How does a small protein grip a long helix on which greasy side chains are interspersed with charged and polar ones? It has to cover the valines, leucines and alanines while finding acceptable neighbours for the arginine and aspartate beside them. That is the problem posed by the C-terminal helix of an Arc-like DNA binding domain-containing protein from Streptosporangiaceae, approached here with a helical minibinder of 90 residues. Every structure and binding effect described is a computer prediction, with nothing measured.

The target sequence is: MELRLRLPDEIHSRLRTVADEDGNSLNTEIVIAIEEHLARRQTSAVRAIARKVAQRDAELLHRLSQ

The starting binder is: MSEAEKERQEYTEKAIKQAIEPVKNLVKSIEKAKITEEDRKDLYRKAVSIAEPMIDSMDEIMKKLPLTPEAIKIIEDFKKFYEELKKKAQ

A model of the two together, with the target as the first chain:
């Protein structure tokens, strides 16, 4: 699937430099950056769920064990 | 067995089920996430740290309270789940 991006010139230049350093096309470099961003968002979301579970469920069983 | 004791046993069984469900759903979310394997192991370790005090509480409940056969099975199944979770965390 294709999409059209408008990048600020400064960001476009920086991506080209990094892509050249990595031996990648500009497109490949952008895909890598987006994949890393999306992965970080999922990690954060699951970590937030873990905090809610930790706060709520252990307390109920602890009270029953008393 | 009195009616009050029967109601207490059923309440305890329901409470155990309700406490376990979010932990199982959390582990499913960890398994499905499109994340690095380093982050996945870290999240499994967090799930272990959540489940561990629950196991301790369930052991105390089993010592102190009469439980239905269903509640005992639920606890035993969760203990097996916990052991598998520890393997995924290391």
């Amino acid at each position: 699937m294709e999409l059209r991006l408008r990048l600020p010139d400064e960001i476009h230049s920086r991506l080209r430099t990094v892509a050249d350093e990595d031996g990648n096309s500009l497109n490949t470099e952008i895909v890598i950056a987006i994949e890393e961003h999306l992965a970080r968002r999922q990690t954060s979301a699951v970590r937030a769920i873990a905090r809610k579970v930790a706060q709520r469920d252990a307390e109920l069983l602890h009270r029953l064990s008393q | 067995m009195s009616e009050a004791e029967k109601e207490r046993q059923e309440y305890t069984e329901k409470a155990i089920k309700q406490a376990i469900e979010p932990v199982k759903n959390l582990v499913k979310s960890i398994e499905k996430a499109k994340i690095t394997e380093e982050d996945r192991k870290d999240l499994y370790r967090k799930a272990v740290s959540i489940a561990e005090p629950m196991i301790d509480s369930m052991d105390e409940i089993m010592k102190k309270l009469p439980l239905t056969p269903e509640a005992i099975k639920i606890i035993e199944d969760f203990k097996k789940f916990y052991e598998e979770l520890k393997k995924k965390a290391q």

Each trial makes a change to the incumbent, the best design so far, and is judged against it.

In which direction does A33M, in a binder loop, move binding? Result: Sharply downward, by prediction. A33 only grazes target Q42 and V46, and with methionine there the binder has no reliably modelled placement. The longer side chain may not fit where the loop meets the target, but there are no dependable contacts to confirm this. The starting design stays.

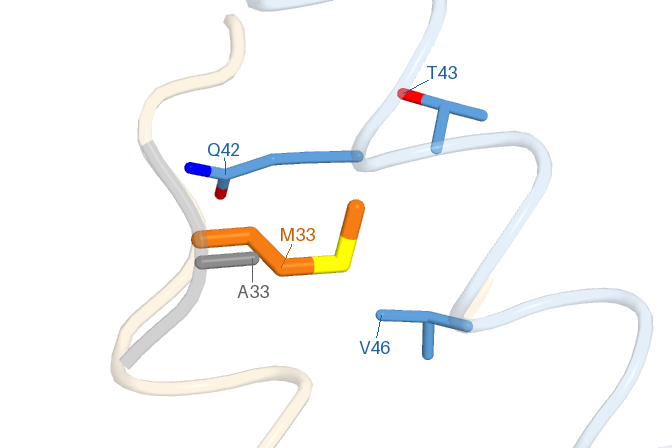
A33M laid onto the earlier design's pose beside target Q42, T43 and V46, with the old side chain gray, the new one orange and target residues blue. Throughout, dashed lines are the polar contacts of just the one model drawn; some don't hold up in repeat predictions, and the text doesn't count them.

Does A33Y, at the same loop position, disrupt association with the target? Result: Yes, predicted association is weaker. Alanine's light touch on target Q42 and V46 again gives way to an uncertain pose. Crowding is plausible, though the bulkier tyrosine costs less than methionine, so size alone cannot account for both results.

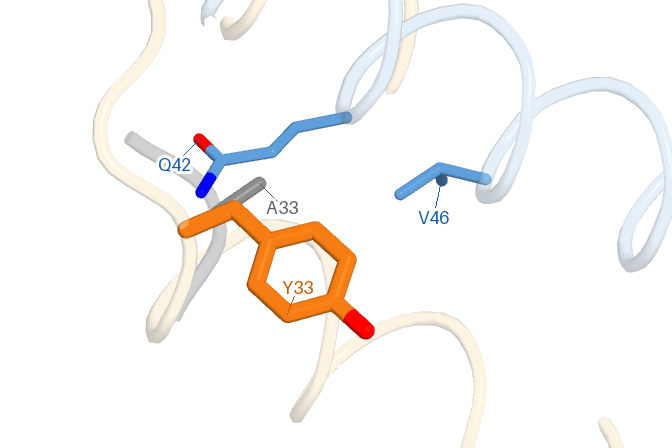
A33Y with target Q42 and V46.

Suppose someone claims that I50F, in the binder's second helix, makes a better binder: do you agree? Result: Disagree; it is predicted to bind far worse. I50 rests on target A50 and A54, whose small side chains leave a shallow surface for isoleucine to cover. The phenylalanine variant yields no trustworthy pose. Its rigid ring, although hydrophobic too, is probably the wrong shape for that space.

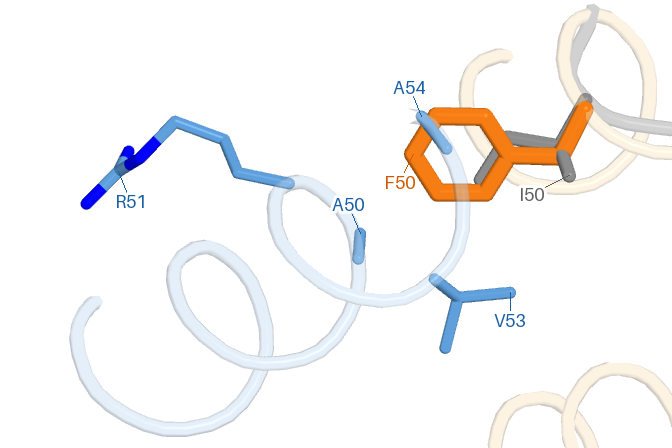
I50F laid onto the earlier design's pose, with target A50, R51, V53 and A54.

Is K46M, also in the second helix, favourable or unfavourable? Result: Strongly favourable for predicted binding. K46 lies against target R47, putting like charges close together. Methionine keeps that contact without the charge and also reaches target A50. Binder L43 picks up target T43, while binder D42 loses its salt bridge to R47. Relief from repulsion and added nonpolar packing likely outweigh the lost bridge. This variant becomes the incumbent.

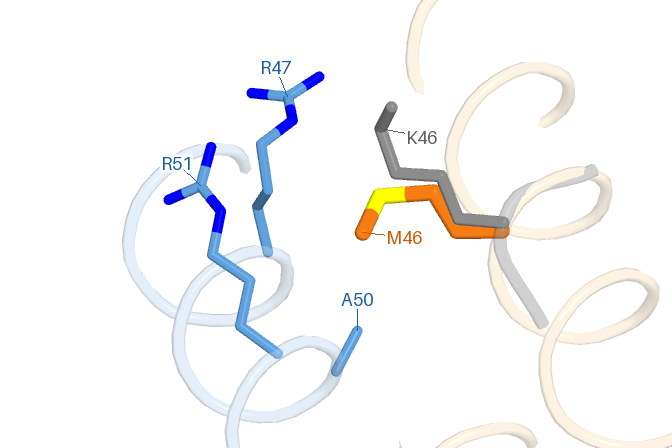
K46M with target R47, A50 and R51.

Would you classify Q18N, in the binder's first helix, as affinity-enhancing, affinity-reducing or neutral? Result: Neutral in the prediction. Glutamine and the shorter asparagine each only brush target D57, so there seems to be little interaction to gain or lose. The incumbent keeps Q18.

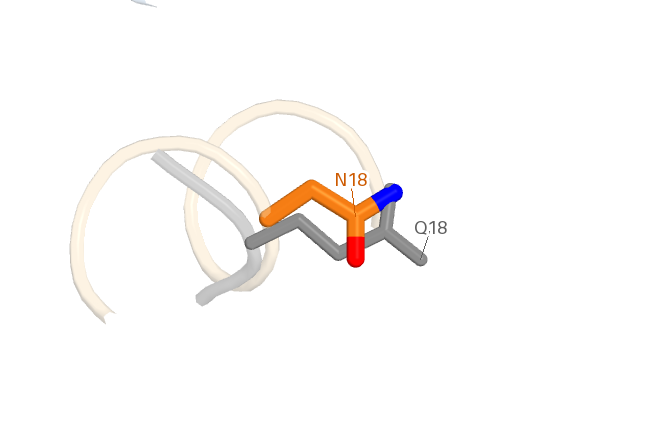
Q18N, with no target residue near enough to be drawn.

Does P22H, a turn farther along the first helix, gain or lose affinity? Result: It gains predicted affinity. In the incumbent, P22 sits against target V53. Histidine preserves that contact, lies against target D57 as well, and forms a hydrogen bond to it. A ring that can both cover a valine and donate to a carboxylate suits this mixed patch. Removing proline may also steady the helix, an effect this trial cannot separate. The incumbent now carries K46M+P22H.

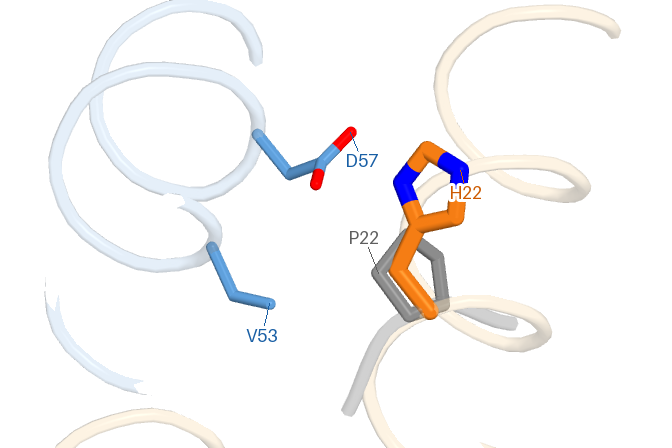
P22H with target V53 and D57.

Which way does binding go with D39R, in the second helix? Result: Predicted binding deteriorates greatly. D39 nestles against target T43 and hydrogen-bonds to it. With arginine, the binder adopts a different pose, in which R39 contacts target D22, outside the original site, and forms a salt bridge with it. The long, positive side chain seems poorly suited to the original seat, and the new bridge does not compensate.

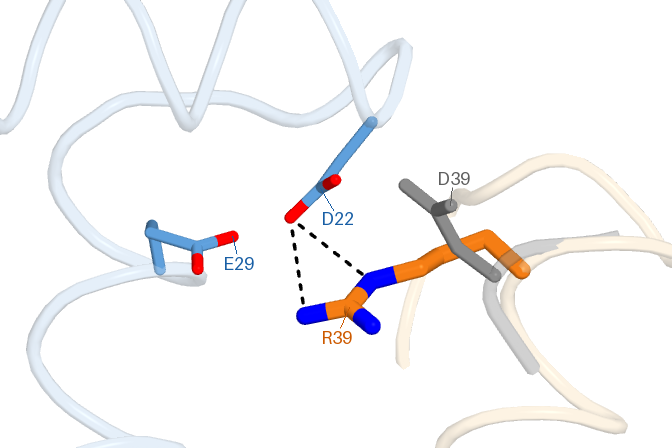
D39R, with the old binder laid onto the new pose and target D22 and E29 drawn.

Is association disrupted by I30D, in the first helix? Result: Yes, severely, according to the prediction. I30 makes only glancing contact with target V46, whereas aspartate forms a salt bridge with target R47. Other contacts rearrange: binder H22 reaches target A54, and binder L26 and M46 meet target R51. Meanwhile binder A15 leaves target L60, binder L26 leaves target I49, and binder K34 loses its backbone hydrogen bond to target Q42. The charge appears to pull the interface out of register at the expense of hydrophobic packing.

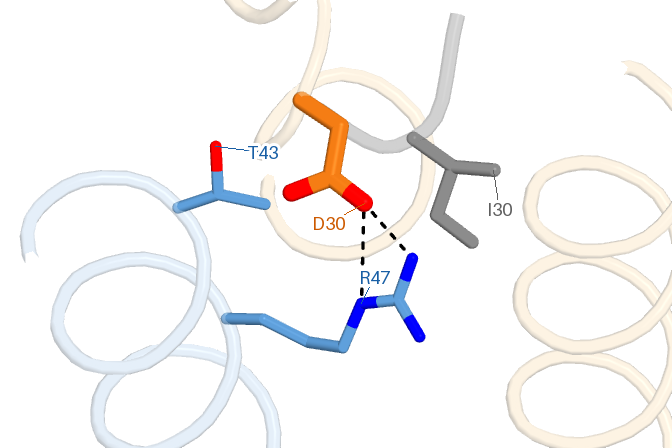
I30D, with the old binder laid onto the new pose and target T43 and R47 drawn.

Would you agree that K34D, in the loop, binds better than the incumbent? Result: Disagree; its predicted binding is worse. Either residue makes the backbone hydrogen bond to target Q42. Elsewhere, binder H22 loses contact with target V53, and binder D39 loses its hydrogen bond to target T43. Reversing the charge may unsettle the loop, but the contacts offer no direct explanation.

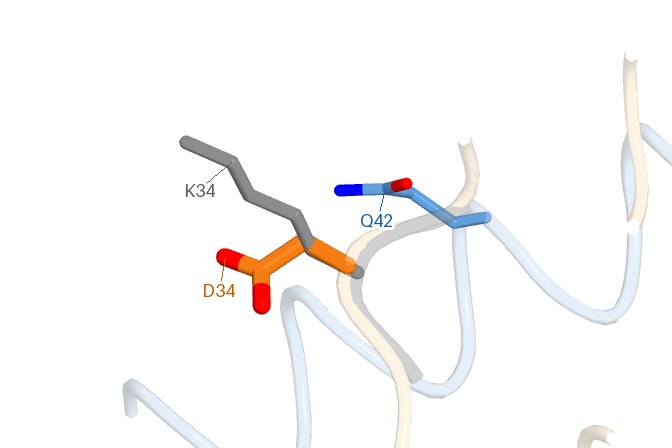
K34D with target Q42.

Is E60R, late in the second helix, favourable or unfavourable for binding? Result: Neither; the prediction looks neutral. E60 skims target S65, and arginine settles more fully against it. Serine has no charge to pair with and little surface to bury, which may be why neither the reversal nor the closer contact matters much. E60 stays.

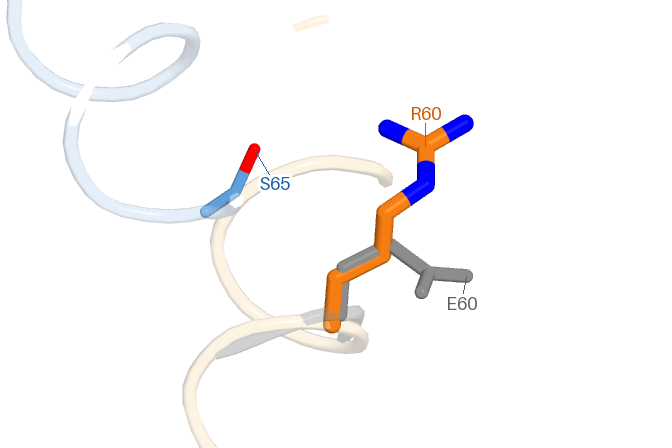
E60R with target S65.

Is A33G, back in the loop, affinity-enhancing, affinity-reducing or neutral? Result: Affinity-reducing, as computed. Glycine still grazes target Q42 but gives up alanine's slight contact with target V46, and binder I35 comes away from target T43. Glycine may leave a gap or loosen the loop. With larger and smaller replacements all faring worse, alanine seems to offer a useful balance of compactness and backbone restraint.

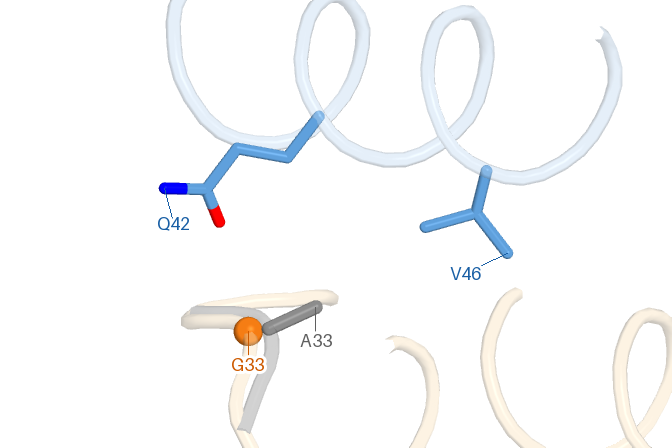
A33G with target Q42 and V46.

Does the binder gain or lose affinity with D39T? Result: Neither; predicted affinity is about conserved. Threonine still lies against target T43, without aspartate's hydrogen bond. Binder H22 loses target V53, and binder I35 loses target Q42 and T43. These contacts appear individually dispensable, which cautions against blaming the overlapping losses for the K34D and A33G results. Position 39 accepts this short, neutral residue much better than arginine, though the incumbent keeps D39.

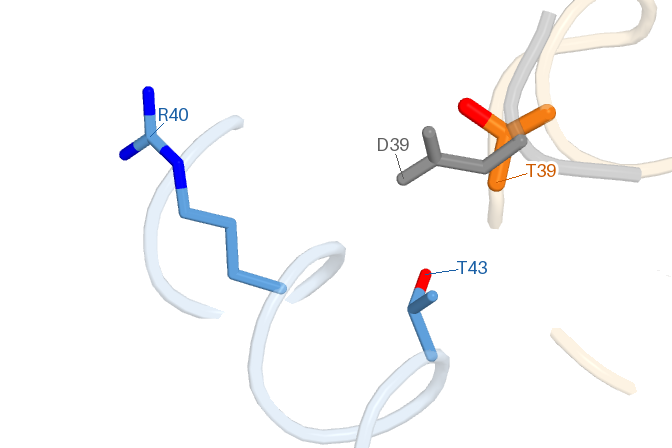
D39T with target R40 and T43.

In which direction, if any, does I30V move binding? Result: No clear change is predicted. Valine, like isoleucine, just reaches target V46. Set beside I30D, this suggests that nonpolar character matters more here than exact length, even though direct contact is slight. I30 is retained.

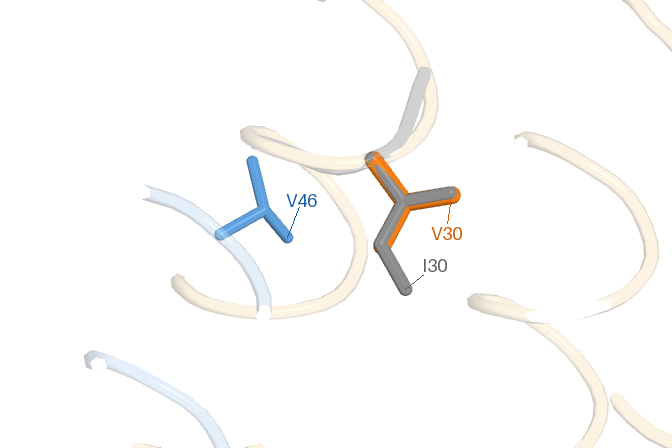
I30V with target V46.

Does Y11F, early in the first helix, disrupt association? Result: No, predicted association is essentially unaffected. Both rings lie against target L64. The aromatic surface presumably supplies the contact, with the hydroxyl adding little against a leucine. The incumbent keeps Y11.

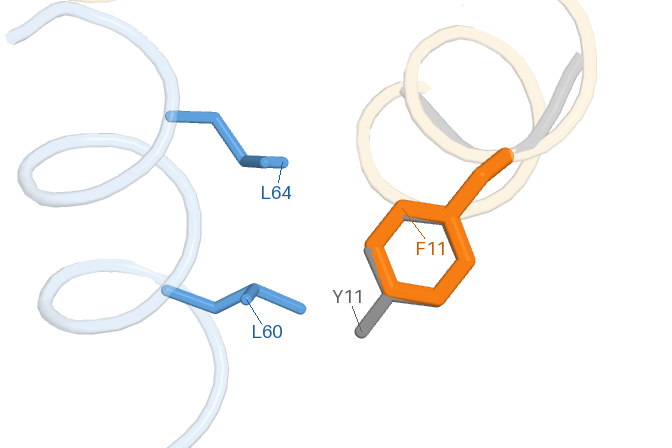
Y11F with target L60 and L64.

Do you accept the claim that A71V, in the binder's third helix, makes a better binder? Result: Disagree; the two are predicted to be about equal. Neither alanine nor valine has a lasting contact with the target, so the extra hydrophobic bulk has no apparent partner there. A71 stays.

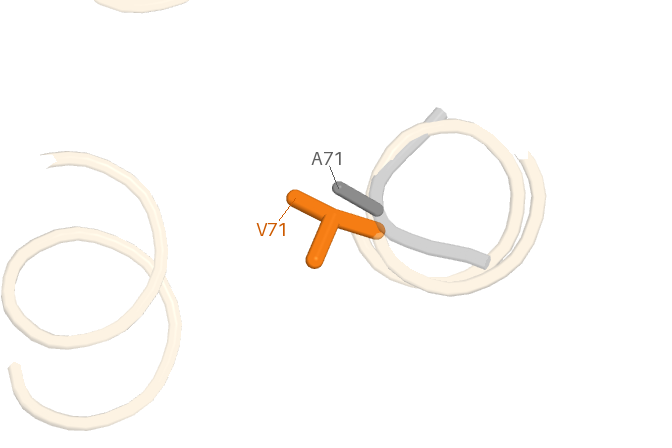
A71V, with no target residue close enough to show.

Is Q18N favourable or unfavourable now that the incumbent has H22 nearby? Result: Neither; it is again predicted to be neutral. Both amides remain at the fringe of target D57. Histidine's hydrogen bond to that aspartate does not seem to make the choice at position 18 any more important, and Q18 remains.

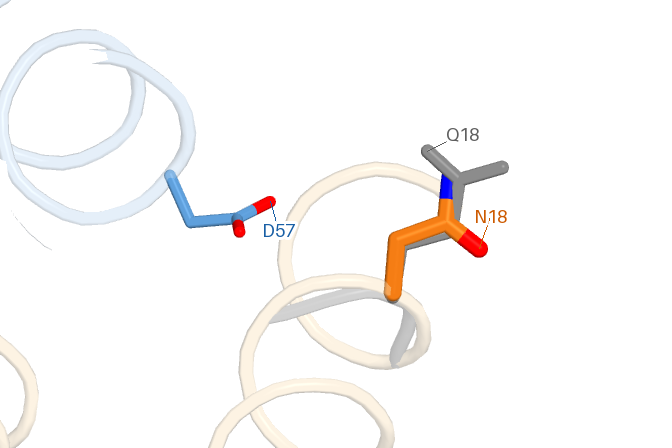
Q18N with target D57.

How would you classify L43N, in the second helix: affinity-enhancing, affinity-reducing or neutral? Result: Strongly affinity-reducing in the prediction. L43 spans target T43, V46 and R47. Asparagine trades that packing for a hydrogen bond to R47, and the pose shifts. Binder S29 and I30 move onto target R47, and binder L26 exchanges target I49 for R51. Binder A15 loses target L60, and the backbone bond from binder K34 to target Q42 disappears. The resemblance to I30D suggests that polar residues here draw the binder toward the arginines and away from its hydrophobic seat.

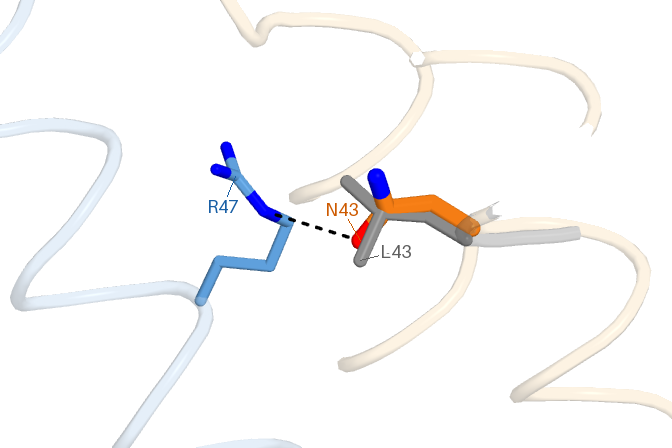
L43N, with the old binder laid onto the new pose and target R47 drawn.

The best design overall is K46M+P22H, predicted to bind far better than the start, with a confidently modelled interface.

Its sequence is: MSEAEKERQEYTEKAIKQAIEHVKNLVKSIEKAKITEEDRKDLYRMAVSIAEPMIDSMDEIMKKLPLTPEAIKIIEDFKKFYEELKKKAQ

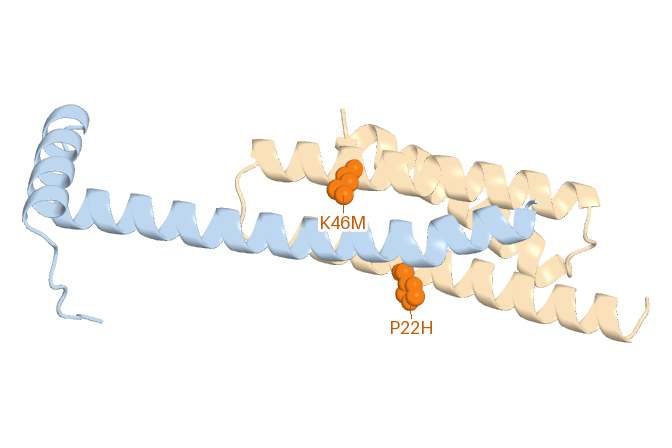
The whole final complex, with the target pale blue, the binder pale orange and the side chains that differ from the start as orange spheres.

What, then, does this target want? The predictions favor a continuous, closely fitted nonpolar face along its helix. Binder L43 covers target T43, V46 and R47, M46 covers R47 and A50, and I50 covers A50 and A54. These positions call for aliphatic or methionine-like side chains, with an uncharged one at 46. Binder L26 adds packing on target I49 and A50. Farther along, binder A15, A19, M54, M58 and I61 meet the patch formed by target L60, L61 and L64, though these binder positions go untested. Either aromatic ring tried serves at binder position 11.

Among polar contacts, the predictions favor one that adds to existing packing, as binder H22 does by bonding to target D57 while covering V53. Near target Q42 and T43, they favor keeping the binder's A33 and K34, with isoleucine or valine at 30 and a short residue such as aspartate or threonine at 39. The changes tried at binder positions 18, 60 and 71 make little difference.

The things to avoid are a positive charge at binder position 46 beside target R47, arginine at 39, and a phenylalanine ring at 50. Avoid also making binder position 30 or 43 polar: a new salt bridge or hydrogen bond to target R47 is predicted to be a poor exchange for the hydrophobic fit.